Minibinder design against the ribonuclease toxin immunity protein CdiI

The starting design is a 76-residue minibinder that rests its first helix and first strand against CdiI, a ribonuclease toxin immunity protein from Oxalobacteraceae. All structures and changes in binding described here are computational predictions, not laboratory observations.

Target sequence: MDIFENVNTKIGPTWIVKEFFNSLQSQERFLWALRLIVDRRGCAVNYDYCFFSDLNDPDPEYHFSGVKIGIGDDEIQLTDEEFAEFLGRACERYMQLHPEEKDEVTSILRG

Starting design: MDLKRLLLLARGGIEVIHKDEDGELTLIKENGIIYIYVPSEKQKEKYEKLLEKLIKEPESEKELELFKNVEIIVVN

Here is the predicted structure of the unmutated complex.
């Protein structure tokens, strides 16, 4: 069962963000990724990735705004606010699918 | 399986998990070195051979430096 059901790849690029979170669920790596994400640290499972901007990093690959999410060869760039909205929806759905992990999810988000 | 692509992701400083037919491996960059943690000697030998191939045919000096700064470690 996926975090985001009925993902429509024909309506804009947001399907990439939804499929990224679905891949974390299917690979059983949602909590692992969440722990990295709350620290603004990037992560990848196979070739599906989350990459945060950092204008203070000397590497020019970090010199963008917001968050880049990739599924294989497809990439979307989100503002931090847009990403936070998708993350919140993903966490809520994850807790519905895994009620025994609700306390752990809320603990990670609290920091 | 595309080891070069995994190394490029790990070079960016993100933590990478990859599942192949022989198990799950993790790539982490620390202190300028990409560590590949593999579950068996079989996977270590496999990735050593793939890495040797990449070192022989880099597309740039930057790629060669990337490939030369990789360590493969068996974890049980």
């Amino acid at each position: 069962m996926d975090i985001f059901e009925n993902v429509n790849t024909k309506i804009g690029p947001t399907w990439i963000v939804k499929e990224f979170f679905n891949s974390l669920q299917s690979q059983e790596r949602f909590l692992w990724a969440l722990r990295l994400i709350v620290d603004r640290r990037g992560c990848a499972v196979n070739y599906d990735y989350c990459f945060f901007s950092d204008l203070n990093d000397p590497d020019p690959e970090y010199h963008f705004s917001g968050v880049k999410i990739g599924i294989g060869d497809d990439e979307i760039q989100l503002t931090d606010e847009e990403f936070a909205e998708f993350l919140g929806r993903a966490c809520e759905r994850y807790m519905q699918l895994h009620p025994e992990e609700k306390d752990e999810v809320t603990s990670i988000l609290r920091g | 399986m595309d080891l070069k692509r995994l190394l490029l992701l790990a070079r960016g400083g993100i933590e990478v998990i990859h599942k192949d037919e022989d198990g799950e491996l993790t790539l982490i960059k620390e202190n300028g070195i990409i560590y590949i943690y593999v579950p068996s000697e079989k996977q270590k030998e496999k990735y050593e051979k793939l890495l040797e191939k990449l070192i022989k045919e880099p597309e740039s000096e930057k790629e060669l430096e990337l490939f030369k700064n990789v360590e493969i470690i068996v974890v049980n």

The binder's strand pairs with the target backbone at Gly42, Ala44 and Asn46, while its Glu15 and Ile17 side chains lie against target Trp32. In and just before the helix, binder Asp2, Arg5 and Leu6 gather around target Tyr47, and binder Leu9 meets target Tyr49. From the loop between helix and strand, Ile14 reaches target Gly42, Cys43 and Phe51. Every change is made in the binder, and each mutant is compared with the parent sequence, meaning the best design up to that point.

Leu9→Ala comes out far behind in the prediction. Leucine reaches from the helix to target Tyr49, and with alanine the binder can no longer be placed on the target with confidence. A lone methyl group is probably too small to supply the hydrophobic contact that seats the helix, so leucine stays.

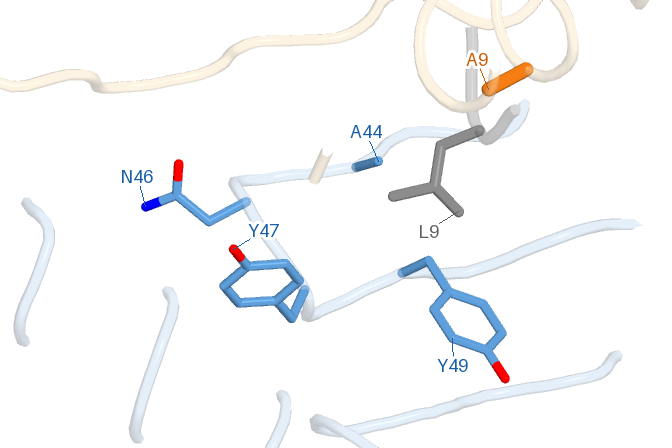
Leu9→Ala, with the old side chain in gray, the new one in orange, and target Ala44, Asn46, Tyr47 and Tyr49 in blue. These views use one predicted model apiece and draw its polar contacts as dashes; only those that persist from model to model count as bonds in the text.

Leu8→Phe is predicted to be harmless, though it brings no gain. Neither side chain at this helix position keeps in touch with the target, which may be why the extra bulk matters so little. The change is not kept.

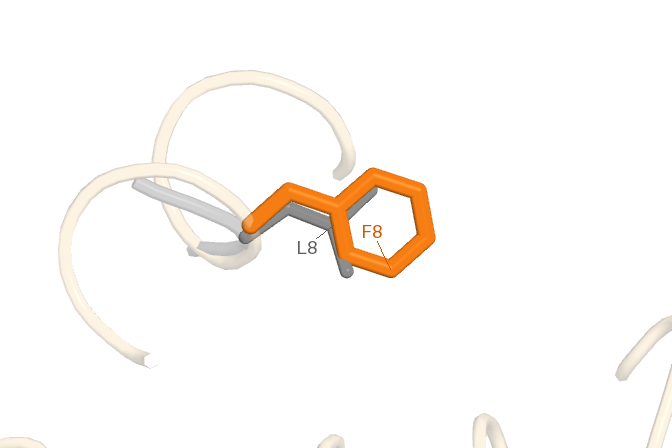
Leu8→Phe, with no target residue near enough to be drawn.

With Leu9→Phe, the mutant comes out ahead in the prediction and becomes the parent sequence. Where leucine meets only target Tyr49, phenylalanine also lies against Ala44, Tyr47 and Phe51. A broad, flat ring appears to cover this largely aromatic patch more fully, which fits the trend from alanine through leucine to phenylalanine.

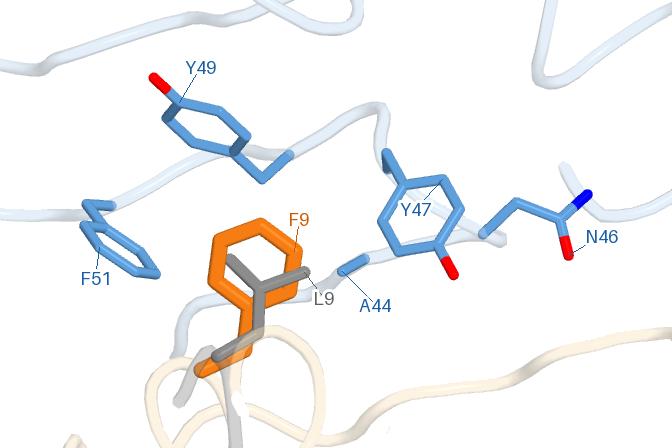
Leu9→Phe among target Ala44, Tyr47, Tyr49 and Phe51.

Leu6→Glu is predicted to be very harmful and is dropped. Leucine on the helix rests against target Tyr47, whereas glutamate only grazes that ring and Asn46. Binder Phe9 also loses its contacts with target Ala44 and Tyr47. Replacing a hydrophobic side chain with a carboxylate, which prefers water, seems to loosen the neighboring packing as well.

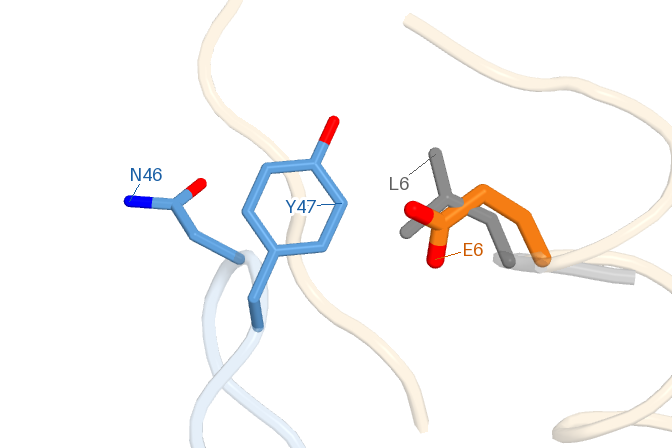
Leu6→Glu beside target Asn46 and Tyr47.

Ile17→Phe is predicted to be helpful and is carried forward. Both residues lie against target Arg29 and Trp32 and keep the strand's backbone hydrogen bonds to Ala44 and Asn46. Elsewhere, binder His18 settles against target Asn46, and binder Glu24 loses a salt bridge to target Arg29. Since position 17 keeps the same partners, the gain may reflect how well an aromatic ring fits beside tryptophan and a positively charged arginine.

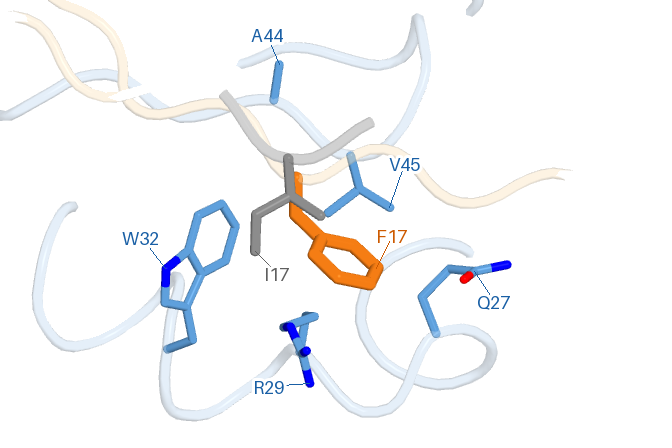
Ile17→Phe with target Gln27, Arg29, Trp32, Ala44 and Val45.

Phe17→Glu falls far behind in the prediction. The backbone hydrogen bonds and the contact with target Trp32 survive, but packing against target Arg29 is lost, and no salt bridge replaces it despite the opposite charges. This site apparently values nonpolar surface more than a complementary charge. Phenylalanine remains.

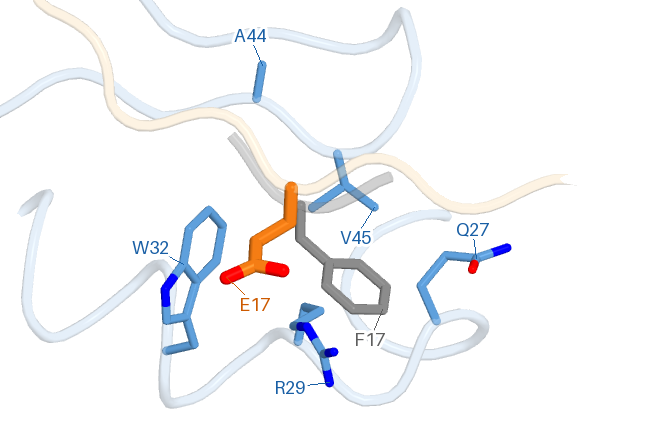
Phe17→Glu with target Gln27, Arg29, Trp32, Ala44 and Val45.

Gly13→Tyr is predicted to be harmful, so glycine is retained. In the loop, glycine just brushes target Tyr62, and tyrosine does no more than brush target Arg41. Binder Arg11 gains a salt bridge to target Glu61. These contacts do not explain the setback, though the turn from helix to strand may need glycine's backbone freedom.

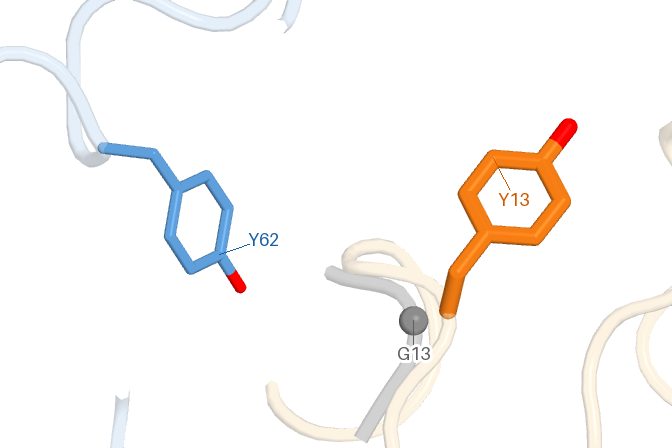
Gly13→Tyr near target Tyr62.

His18→Ser comes out about level in the prediction and is not adopted. Histidine on the strand hydrogen bonds to target Asn46 and lies against both Asn46 and Tyr47. Serine keeps only a hydrogen bond to Asn46, which suggests that histidine's packing adds little on balance.

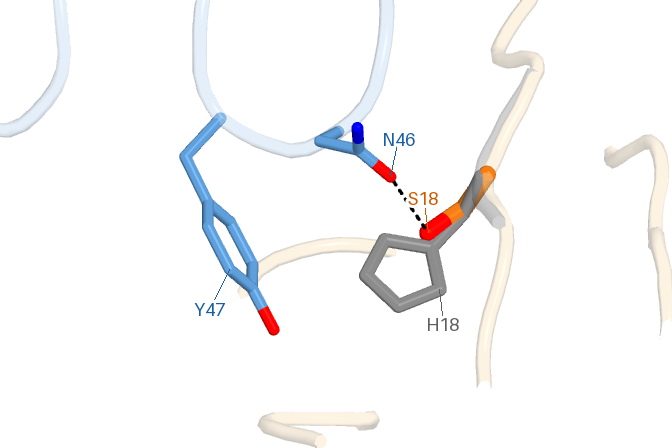
His18→Ser next to target Asn46 and Tyr47.

Lys19→Gln leaves the mutant behind in the prediction. In both parent and mutant, this strand position holds target Asn46 through a backbone hydrogen bond. Binder His18 stops packing against Asn46, while binder Glu24 regains its salt bridge to target Arg29. These shifts offer no clear explanation, especially as serine at 18 gives up the same packing harmlessly. Lysine stays.

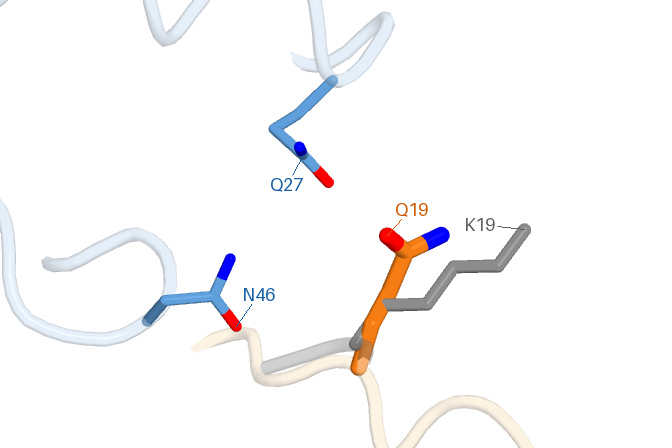
Lys19→Gln near target Gln27 and Asn46.

Ile14→Tyr is predicted to be strongly harmful and is discarded. Isoleucine in the loop sits against target Gly42, Cys43 and Phe51, and tyrosine trades Cys43 for Tyr62. Salt bridges appear from binder Arg11 to target Glu61 and from binder Glu24 to target Arg29, without rescuing the mutant. The long ring with its polar tip probably fits poorly where a compact, branched side chain can tuck in.

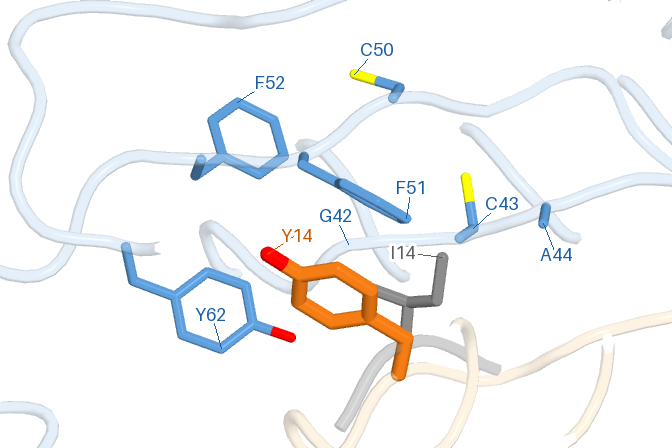
Ile14→Tyr among target Gly42, Cys43, Ala44, Phe51 and Tyr62.

Gly12→Arg moves ahead in the prediction and joins the parent sequence. Glycine, at the end of the helix, offers only a backbone hydrogen bond to target Tyr62. Arginine keeps it, lies along target Phe51 and Glu61, and forms a salt bridge with Glu61. Binder Ile14 also picks up target Ala44. Arginine likely suits the spot because its long stem can cover a ring while its charged tip meets an acid.

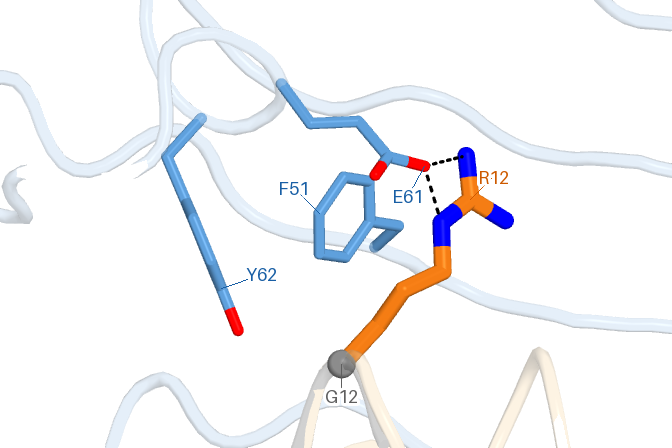
Gly12→Arg with target Phe51, Glu61 and Tyr62.

His18→Phe/Thr26→Tyr is predicted to be helpful, and both changes are kept. Phenylalanine gives up histidine's hydrogen bond but still rests against target Asn46 and Tyr47. On the second strand, tyrosine lightly touches target Trp32, where threonine has no lasting contact. Binder Glu24 recovers its salt bridge to target Arg29, while binder Glu15 loses its hydrogen bond and packing with Trp32, and binder Arg12 its packing against target Glu61. A less polar ring beside Tyr47 may help, but neither change is tested alone, so the credit belongs to the pair.

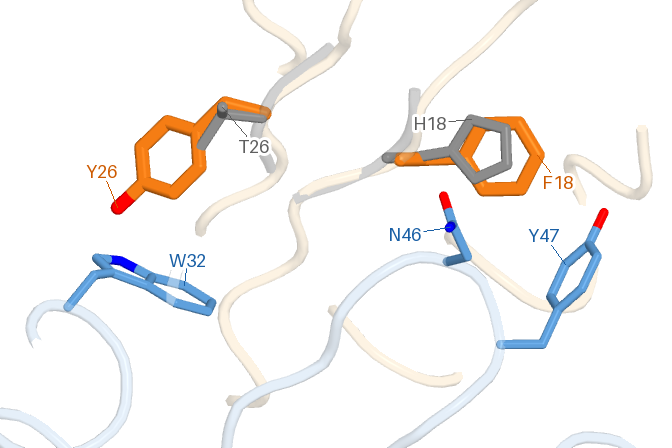
His18→Phe/Thr26→Tyr with target Trp32, Asn46 and Tyr47.

Asp2→Leu comes out behind in the prediction. Just before the helix, aspartate lies against target Tyr47 and makes a backbone hydrogen bond to it. Leucine keeps the packing but loses the bond, perhaps because the start of the chain shifts, as aspartate often steadies the beginning of a helix. The parent sequence is unchanged.

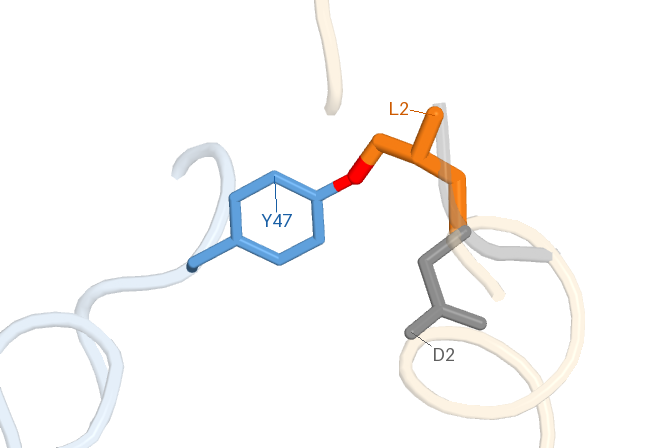
Asp2→Leu beside target Tyr47.

Arg5→Asp is predicted to be severely harmful. Arginine on the helix lies against target Tyr47 and forms a salt bridge with target Asp73, whereas aspartate holds no steady contact. Binder Asp2 and Leu6 also let go of Tyr47. New contacts from binder Met1 to Tyr47 and from binder Lys19 to target Gln27 do not compensate. A short acid near Asp73 plausibly turns attraction into repulsion and unseats this end of the helix, so arginine is retained.

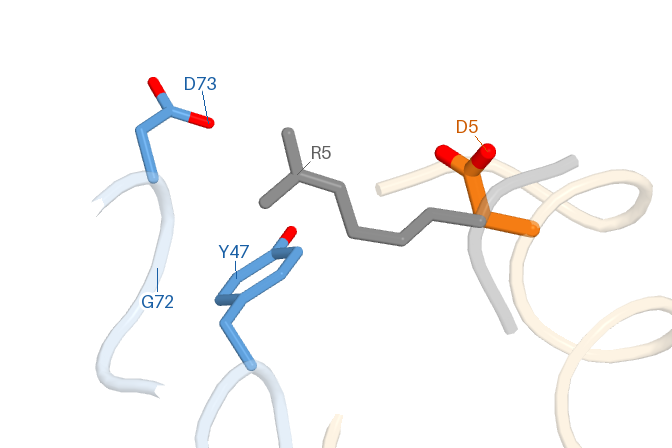
Arg5→Asp with target Tyr47, Gly72 and Asp73.

Gly13→Met/Phe17→Trp ends up behind in the prediction, and neither change is kept. Glycine in the loop only skims target Gly42 and Tyr62, while methionine spreads over Gly42, Cys43, Ala44, Tyr49 and Phe51. Tryptophan keeps phenylalanine's partners, and salt bridges form from binder Arg11 to target Glu61 and from binder Lys62 to target Asp59. More contact is evidently no guarantee of a better prediction. Strain in the loop would fit the earlier tyrosine result at 13, but crowding at 17 is also possible, and the two cannot be separated.

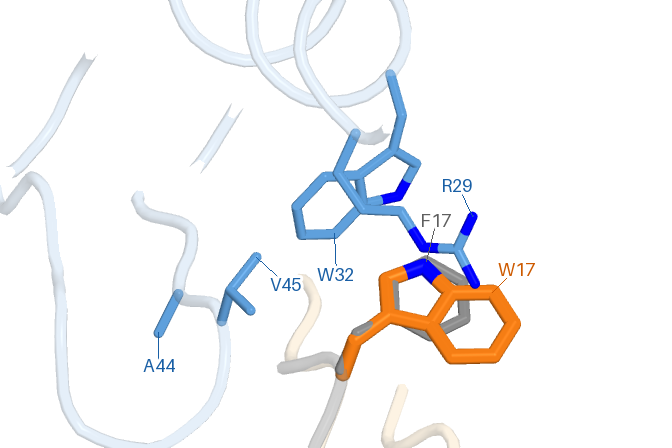
Phe17→Trp with target Arg29, Trp32, Ala44 and Val45.

Val16→Thr is predicted to be harmless. Both side chains rest against target Ala44, and their similar size and branching, well suited to a strand, probably make them interchangeable here. With nothing gained, valine stays.

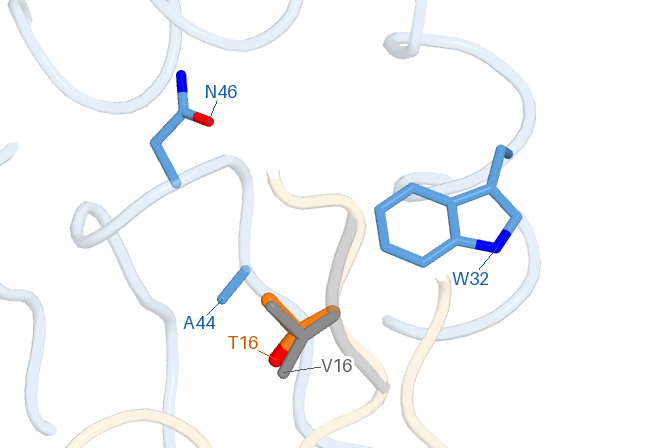
Val16→Thr near target Trp32, Ala44 and Asn46.

The best design overall carries Leu9→Phe/Gly12→Arg/Ile17→Phe/His18→Phe/Thr26→Tyr. It comes out far ahead of the starting design in the prediction, with a confidently modelled interface.

Final design: MDLKRLLLFARRGIEVFFKDEDGELYLIKENGIIYIYVPSEKQKEKYEKLLEKLIKEPESEKELELFKNVEIIVVN

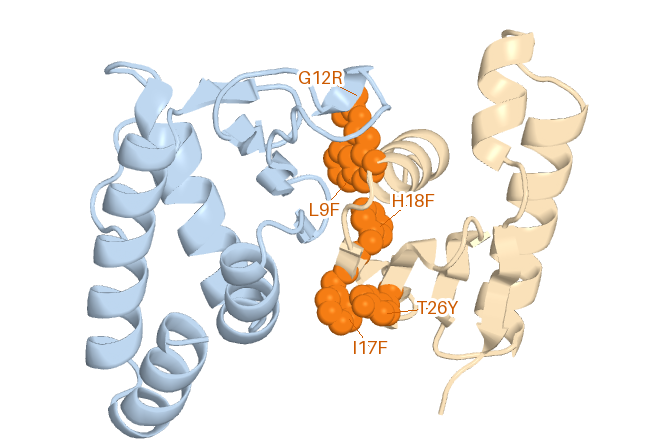
The whole final complex, with the target in pale blue, the binder in pale orange, and side chains that differ from the start as orange spheres.

Against this target, the predictions favor a binder strand paired with the backbone of target Gly42, Ala44 and Asn46, supported by well-fitted hydrophobic side chains. Phenylalanine is the preferred residue among those tried at binder position 9, against target Tyr47 and Tyr49, and at 17, against target Arg29 and Trp32. Leucine suits position 6, beside target Tyr47, and compact isoleucine suits 14, beside target Cys43 and Phe51. Binder Phe18 and Tyr26 are favored as a pair.

Around this core, the predictions favor arginine at binder positions 5 and 12, facing target Asp73 and Glu61 respectively, along with keeping binder Asp2, Gly13 and Lys19. Positions 8 and 16 tolerate the changes tried. The choices to avoid are acids at 5, 6 or 17, a very small side chain at 9, tyrosine at 14, and probably any bulky replacement for the glycine at 13.